# Mutating a nanobody against a DUF4116 domain-containing protein

## The starting design

The target was a DUF4116 domain-containing protein from Mycoplasmopsis cynos, and the binder was a nanobody, numbered here sequentially along its chain. All structures and changes in binding were computed predictions, unconfirmed by measurement.

Target sequence: MLKIIKNLCLRRVKRNGSALQYVSEELRKDKAFMLEAVKRNGSALQYVSEELRGDRKFVLEAVKQNGEALWDASEELRKEFGKNRDIMLEASEAEW

Starting nanobody: QVKLEESGGGLVQAGGSLRLSCAASERNLNALEMAWFRQAPGAEREFVAVIIVEFDNTYYADSVKGRFTISRDNAKVTVYLQMNNLKREDTAVYFCAVKARVYNGGTSYIKSYWGQGTQVTVSS

Predicted starting complex, target first:
Amino acid sequence: MLKIIKNLCLRRVKRNGSALQYVSEELRKDKAFMLEAVKRNGSALQYVSEELRGDRKFVLEAVKQNGEALWDASEELRKEFGKNRDIMLEASEAEW
Amino acid sequence: QVKLEESGGGLVQAGGSLRLSCAASERNLNALEMAWFRQAPGAEREFVAVIIVEFDNTYYADSVKGRFTISRDNAKVTVYLQMNNLKREDTAVYFCAVKARVYNGGTSYIKSYWGQGTQVTVSS
């Protein structure tokens, strides 16, 4: 059941990241699920749990998977990553 | 609705300079990044330079670093590319691009806008 729900959500999210606004808190905490969602649509980062949004390692991985995720990261992390030349070049080249 | 219009391309001798400009039709576009890309005949489109609006940081492809400078106008969505010491390898169609946040009710998303391109030809 949960696996089927995950797959159905992931198929929709590429075109419409707001499909994630209705997913359970358990899914919003699921690192693997949310990374796959971000890979498909960078705006998905705005729907992760507060815990994952503050998890620097998780957010860095999300930005590496889809550079557009950067713009839904916290201001503190945007400032940090925005000063890192390698992160910004990778993010800027990946998702235009 | 939103259009990006490039200008400033043309024919120039190697070693010369050109200044490209790109203006968005909408002044209130919430721009996050403004960038230049280029595509030579038979090649894939490649990144040239980007400016990050929030922090005004700039980043360049290695092939143009030190020769090209990206800048923007604070008052409107306009981006520039100053190209100095041009080489034959710089011959390409140059595209400006803008990533902007677009709001839709209680959510937002990021949309990429592309110009139609302007030809730069560097002769020997």
């Amino acid at each position: 059941m949960l696996k089927i729900i995950k797959n159905l959500c992931l198929r929709r999210v590429k075109r419409n990241g707001s499909a994630l606004q209705y997913v359970s808190e358990e899914l919003r905490k699921d690192k693997a699920f949310m990374l796959e969602a971000v890979k498909r649509n960078g705006s998905a980062l705005q729907y992760v749990s507060e815990e994952l949004r503050g998890d620097r390692k998780f957010v860095l991985e999300a930005v590496k998977q889809n550079g557009e995720a950067l713009w839904d990261a916290s201001e503190e992390l945007r400032k940090e990553f925005g000063k890192n030349r390698d992160i910004m070049l990778e993010a800027s080249e990946a998702e235009w | 609705q939103v259009k990006l219009e490039e200008s400033g391309g043309g024919l120039v001798q190697a070693g010369g300079s050109l200044r490209l400009s790109c203006a968005a039709s909408e002044r209130n576009l919430n721009a996050l990044e403004m960038a230049w890309f280029r595509q030579a005949p038979g090649a894939e489109r490649e990144f040239v330079a980007v400016i990050i609006v929030e922090f005004d940081n700039t980043y360049y492809a290695d092939s143009v670093k030190g020769r090209f400078t990206i800048s923007r106008d604070n008052a409107k969505v306009t981006v520039y590319l100053q190209m100095n010491n041009l080489k034959r390898e710089d011959t390409a169609v140059y595209f400006c691009a803008v990533k902007a946040r677009v709001y839709n009710g209680g959510t937002s998303y990021i949309k990429s806008y592309w110009g139609q391109g302007t030809q730069v030809t560097v002769s020997s």

The nanobody lay against a mostly helical surface. Its CDR1 met the target's Trp71, CDR2 covered the stretch from Arg78 to Leu89, and CDR3 reached Gln46, Glu68 and Asp72. The target's terminal Trp96 nestled among the binder's Glu33, Ala35, Phe37, Ala97, Lys99 and Trp114.

## Phe55 to Ile, Arg101 to Lys, Thr107 to Ile

In CDR2, Phe55 rested on the target's Arg78 and Lys79. In CDR3, Arg101 paired with the target's Asp72 and hydrogen-bonded to its Trp71 backbone, while Thr107 touched its Ser18. This candidate was predicted to be strongly deleterious. It yielded no reliable pose. Lysine keeps the charge but lacks arginine's branched hydrogen-bonding tip, one possible cause among the three mutations.

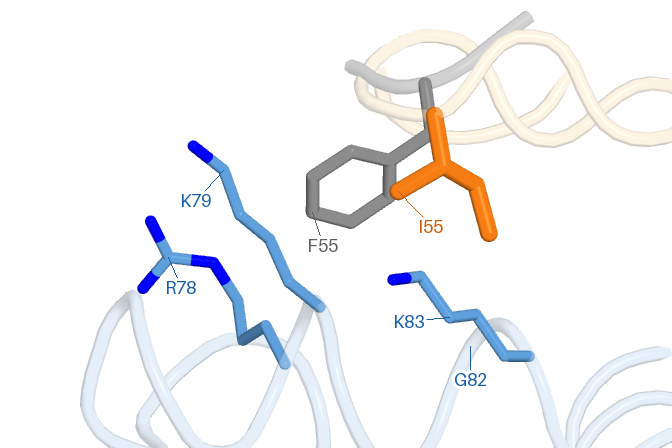
Phe55 to Ile near the target's Arg78 and Lys79, with the old side chain gray, the new one orange and target residues blue. Here and below, any dashes link polar atoms that lie close in one sampled model; the text goes by what most predictions agree on, which may be fewer bonds.

## Glu54 to Arg, Ala100 to Ser, Thr107 to Pro

Glu54 in CDR2 formed a salt bridge with the target's Arg78, though it also lay near the like-charged Glu75. In CDR3, Ala100 had no stable contact and Thr107 met the target's Ser18. Predicted affinity fell sharply, and the binding arrangement became uncertain. Charge reversal beside Arg78 or a proline-stiffened CDR3 could have been responsible.

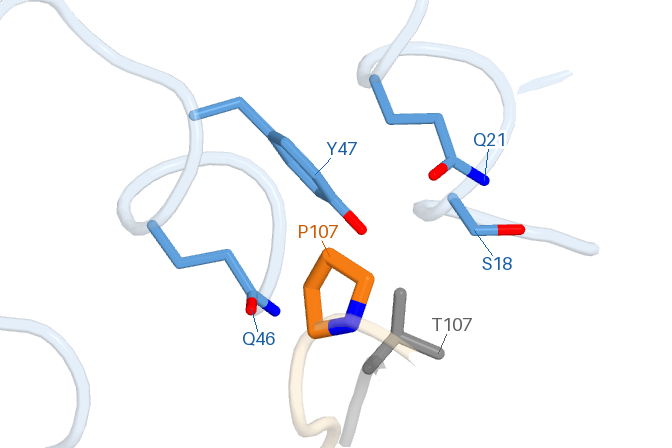
Thr107 to Pro near the target's Ser18, Gln46 and Tyr47.

## Glu33 to Ile, Ser108 to Thr, Tyr109 to Thr

Glu33 in CDR1 hydrogen-bonded to the target's Trp71 and Ser92 and leaned on Trp71 and Trp96. In CDR3, the Ser108 backbone bonded to the target's Gln46, and Tyr109 grazed its Ser43. The combination was predicted to be neutral. Ile33 packed against both tryptophans and Ser92, perhaps offsetting the lost hydrogen bonds. Thr108 retained the backbone bond, and Thr109 made no lasting contact. The starting sequence remained the working design.

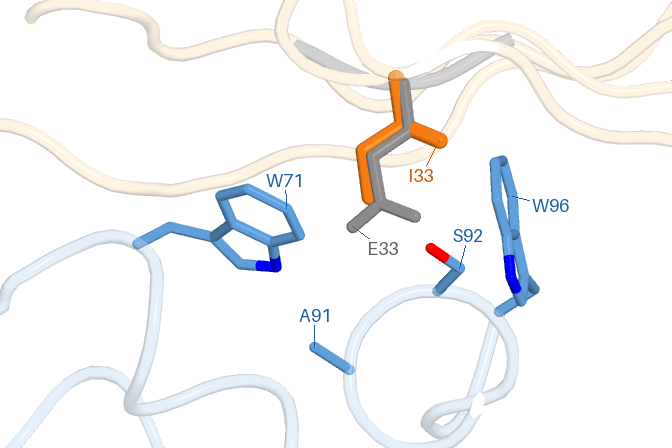
Glu33 to Ile among the target's Trp71, Ser92 and Trp96.

## Tyr59 to Asp

Tyr59 in CDR2 lay across the target's Arg85, Met88 and Leu89 and hydrogen-bonded to its Gly82 backbone. Aspartate was predicted to impair binding. The model could not place this nanobody with confidence; a short, charged side chain probably suited the greasy Met88 and Leu89 poorly.

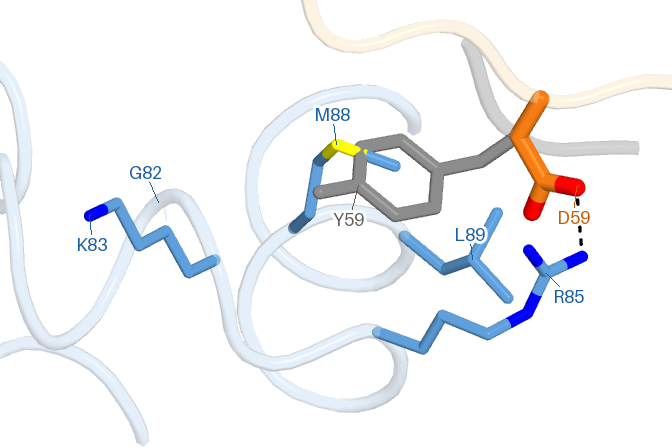
Tyr59 to Asp beside the target's Arg85, Met88 and Leu89.

## Leu32 to Glu

Leu32 in CDR1 sat against the target's Trp71. With glutamate there, predicted affinity dropped steeply. No dependable complex emerged, plausibly because a carboxylate is costly to bury against an aromatic ring.

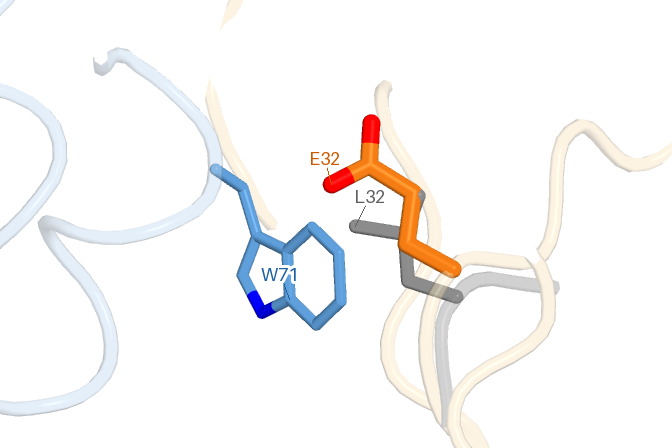
Leu32 to Glu beside the target's Trp71.

## Ser108 to Gly, Ile110 to Pro, Ser112 to Glu

All three positions were in CDR3. Ser108 made its backbone bond to the target's Gln46, Ile110 pressed on its Glu68 and Trp71, and Ser112 skimmed its Glu68, Glu95 and Trp96. The set was predicted to impair binding severely, leaving the pose unresolved. Glycine and proline may have reshaped the loop, and Glu112 would have brought negative charge toward an acidic patch.

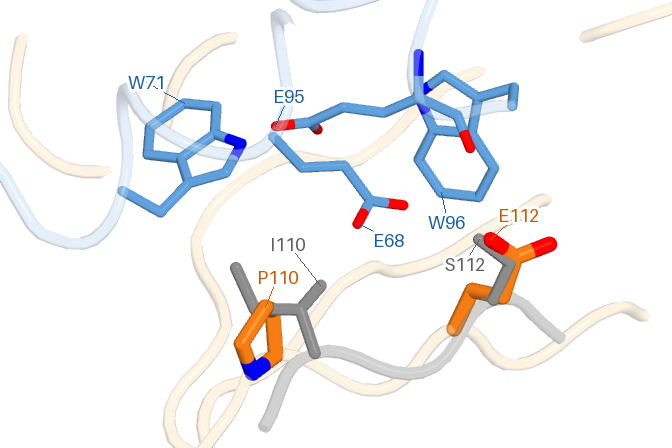
Ile110 to Pro and Ser112 to Glu near the target's Glu68, Trp71, Glu95 and Trp96.

## Phe55 to Val, Tyr59 to Gly, Tyr109 to Phe

Phe55 had covered the target's Arg78 and Lys79, Tyr59 its patch from Gly82 to Leu89, and Tyr109 just the edge of Ser43. Predicted affinity was essentially unchanged, and the working design stayed the same.

Val55 shifted onto the target's Lys79, Gly82 and Lys83, Gly59 only brushed Arg85 and Leu89, and Phe109 had no persistent partner. The binder's Glu33 lost its hydrogen bond to Trp71, but its Glu54 gained packing on Lys79, and its Asn57 packed on Lys83 and bonded to that residue's backbone. This rearrangement of CDR2 may have compensated for the missing rings.

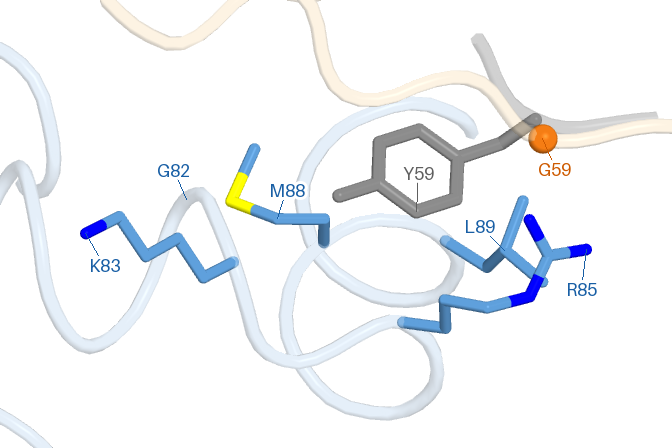
Tyr59 to Gly near the target's Gly82, Arg85 and Leu89.

## Glu33 to Leu, Tyr59 to Thr, Ala97 to Trp

Glu33 touched the target's Trp71, Ser92 and Trp96, Tyr59 spanned its Arg85, Met88 and Leu89, and Ala97 in CDR3 abutted its Trp96. The candidate was predicted to be deleterious, with no trustworthy pose. A bulky Trp97 may have crowded the target's own tryptophan, although it was never tested alone.

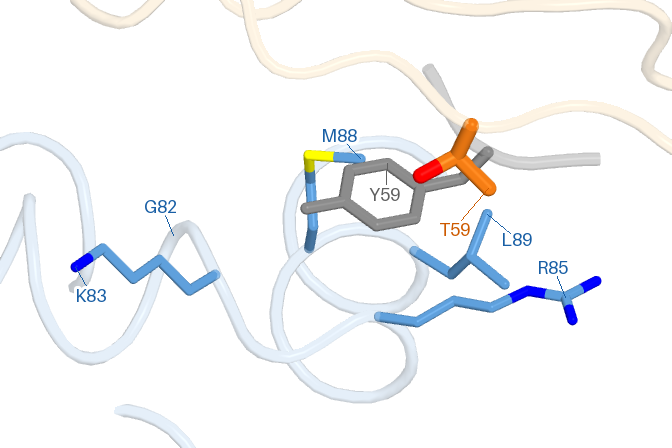
Tyr59 to Thr near the target's Arg85, Met88 and Leu89.

## Asn57 to Pro

Asn57 in CDR2 hydrogen-bonded to the target's Gly82 backbone. Predicted affinity fell with proline, and the nanobody's placement became doubtful. Proline cannot donate a hydrogen bond and may also have distorted the loop.

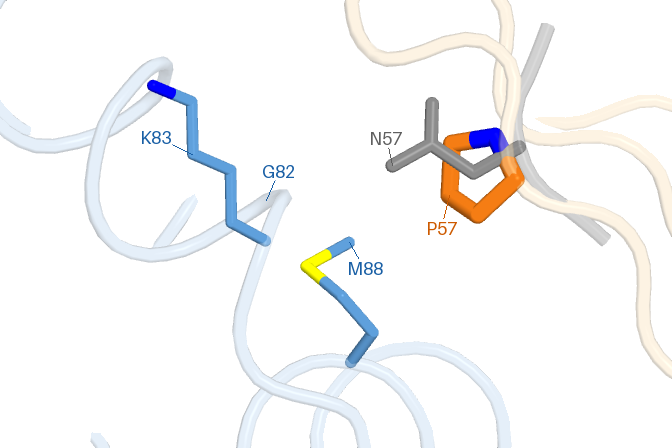
Asn57 to Pro near the target's Gly82, Lys83 and Met88.

## Arg101 to Asn

Arg101 linked CDR3 to the target's Asp72 side chain and Trp71 backbone. This single mutation was predicted to be highly deleterious. No convincing pose remained, presumably because the short, neutral asparagine could replace neither the reach nor the salt bridge.

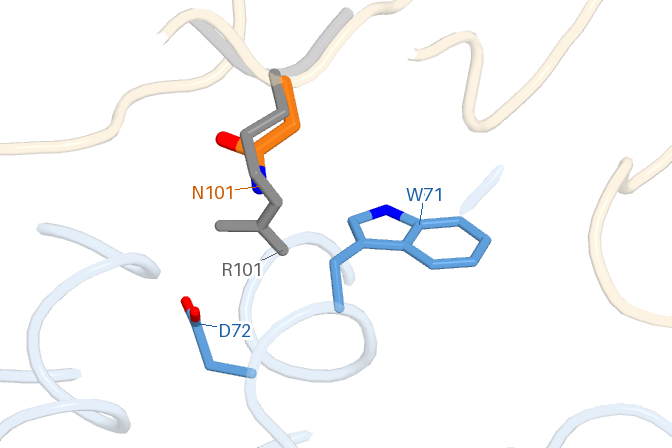
Arg101 to Asn beside the target's Trp71 and Asp72.

## Tyr59 to Phe, Arg101 to Leu, Ile110 to Leu

Tyr59 bonded to the target's Gly82 above the Met88 patch, Arg101 held its Asp72, and Ile110 lay on its Glu68 and Trp71. Together the mutations were predicted to impair binding, and the complex was poorly defined. Losing the arginine was the likeliest cause, given the asparagine result, though the other mutations may have contributed.

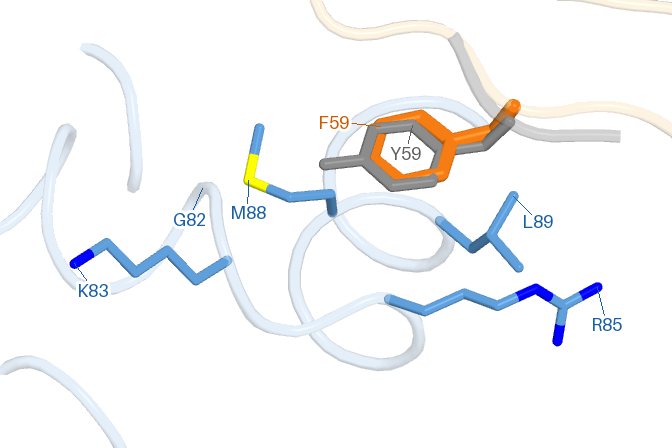
Tyr59 to Phe near the target's Gly82, Met88 and Leu89.

## Ser108 to Ile

Ser108 engaged the target's Gln46 through its backbone. Isoleucine sent predicted affinity far down and gave no credible pose. A backbone bond alone does not explain that sensitivity. Since threonine had been tolerated in combination, the position may need a small side chain with a hydroxyl.

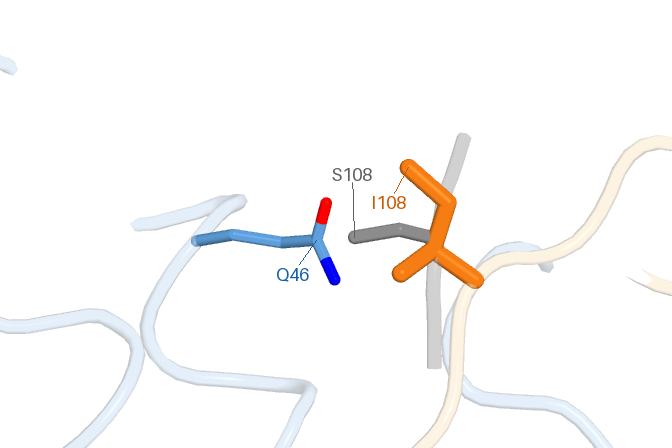
Ser108 to Ile beside the target's Gln46.

## Glu33 to Pro

Glu33 lay against the target's Trp71 and Trp96, with hydrogen bonds to Trp71 and Ser92. Proline was predicted to improve binding, and this candidate became the working design. Pro33 kept the packing on both tryptophans without those bonds. Its compact ring may have fitted the aromatic surface and steadied CDR1. Removing the charge was probably not the whole explanation, since the isoleucine and leucine combinations had brought no gain.

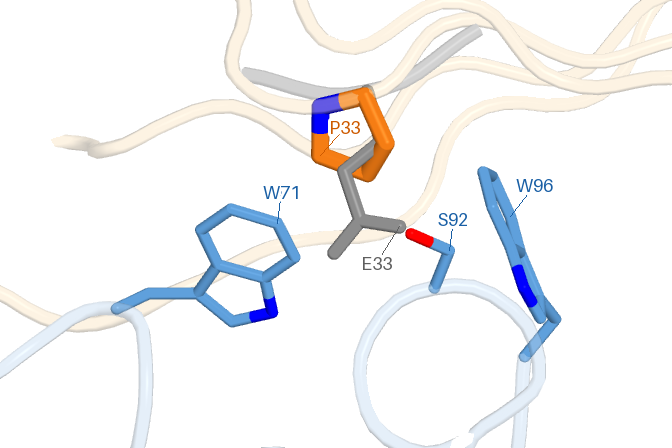
Glu33 to Pro among the target's Trp71, Ser92 and Trp96.

## Tyr59 to Arg

In the Pro33 working design, Tyr59 rested on the target's Arg85, Met88 and Leu89. Arginine was predicted to be deleterious and was not kept. Arg59 formed a salt bridge with the target's Glu93 but retained packing only on Leu89, while the binder's Asn57 picked up Met88. The new charge pair apparently did not repay the lost packing.

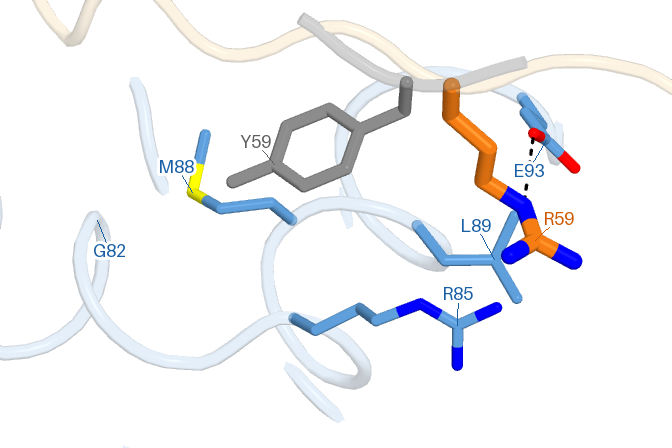
Tyr59 to Arg near the target's Met88, Leu89 and Glu93.

## Val50 to Phe, Tyr59 to Arg, Asn104 to Tyr

Val50 in CDR2 touched the target's Ser92, Tyr59 covered its Arg85, Met88 and Leu89, and Asn104 in CDR3 had no regular partner. Predicted affinity rose, and all three mutations joined Pro33 in the working design.

Phe50 reached the target's Trp71, Met88, Ala91, Ser92 and Trp96. Arg59 packed on Met88 and Leu89, hydrogen-bonded to Ser92 and paired with Glu93, while Tyr104 made no steady contact. The binder's Phe47 traded Glu93 for Ser92, and its Asn57 gained packing on Gly82 and Met88. Because Arg59 alone had been unfavorable, Phe50 filling a largely hydrophobic hollow was a plausible explanation, but no candidate isolated it.

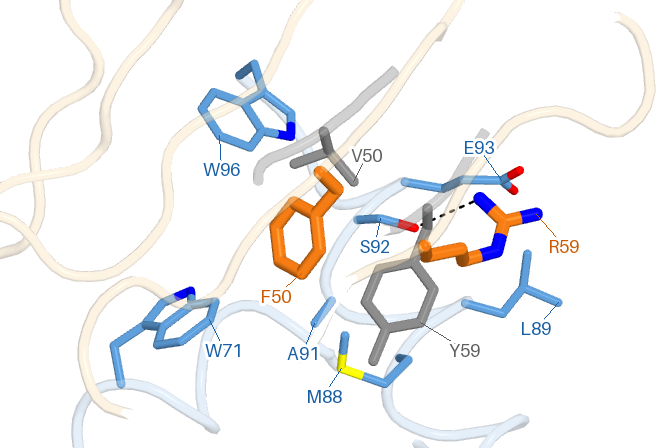
Val50 to Phe and Tyr59 to Arg among the target's Trp71, Met88, Ser92, Glu93 and Trp96.

## Ala31 to Pro, Tyr109 to Gly, Ser112 to Val

Neither Ala31 in CDR1 nor Tyr109 in CDR3 held a stable contact in the working design, while Ser112 touched the target's Trp96. This combination was predicted to be beneficial and was carried forward. Val112 stayed on Trp96, and the other two positions remained unengaged. The contacts did not explain the gain; a more hydrophobic neighbor for Trp96 or altered loop shapes may have helped.

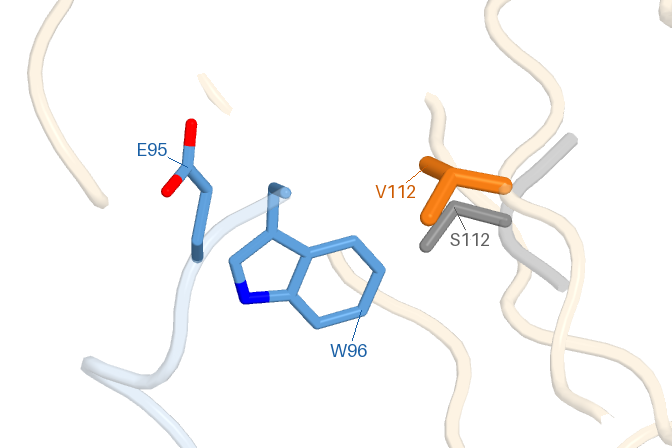
Ser112 to Val beside the target's Glu95 and Trp96.

## The resulting design

The best design overall carried Pro31, Pro33, Phe50, Arg59, Tyr104, Gly109 and Val112. It was predicted to bind far better than the start, with a confidently modelled interface. In this model, the binder's Thr107 hydrogen-bonded to the target's Gln46 and Tyr47, and Arg59 no longer showed the Glu93 salt bridge.

Final nanobody: QVKLEESGGGLVQAGGSLRLSCAASERNLNPLPMAWFRQAPGAEREFVAFIIVEFDNTRYADSVKGRFTISRDNAKVTVYLQMNNLKREDTAVYFCAVKARVYYGGTSGIKVYWGQGTQVTVSS

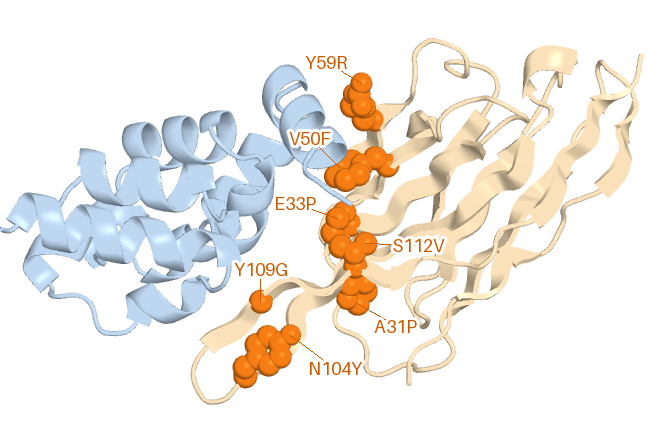
The whole final complex, with the target pale blue, the binder pale orange and side chains that differ from the start as orange spheres.

## What this target wants from a binder

The predictions favored nonpolar packing around the target's Trp71, Met88 and Trp96. On the binder, that meant leucine at 32, proline at 33, and retained Ile52 and Ile110, with Ala35, Phe37, Ala97 and Trp114 enclosing Trp96. Phe50 and Val112 fitted this pattern, though each arrived with other mutations.

The favored polar anchors were the binder's Arg101 and Lys99 against the target's Asp72 and Glu68, Glu54 against Arg78, Asn57 at the Gly82 backbone, and a small hydroxyl-bearing residue at 108 beside Gln46. Binder position 59 depended on its surroundings, with arginine favored only in the combination containing Phe50.

The predictions argued against an acid at binder position 32 or 59, proline at 57, isoleucine at 108, and replacing Arg101. Less certainly, because they were tested only in combinations, they also disfavored charge reversal at 54, bulk at 97, proline at 107 or 110, and an acid at 112.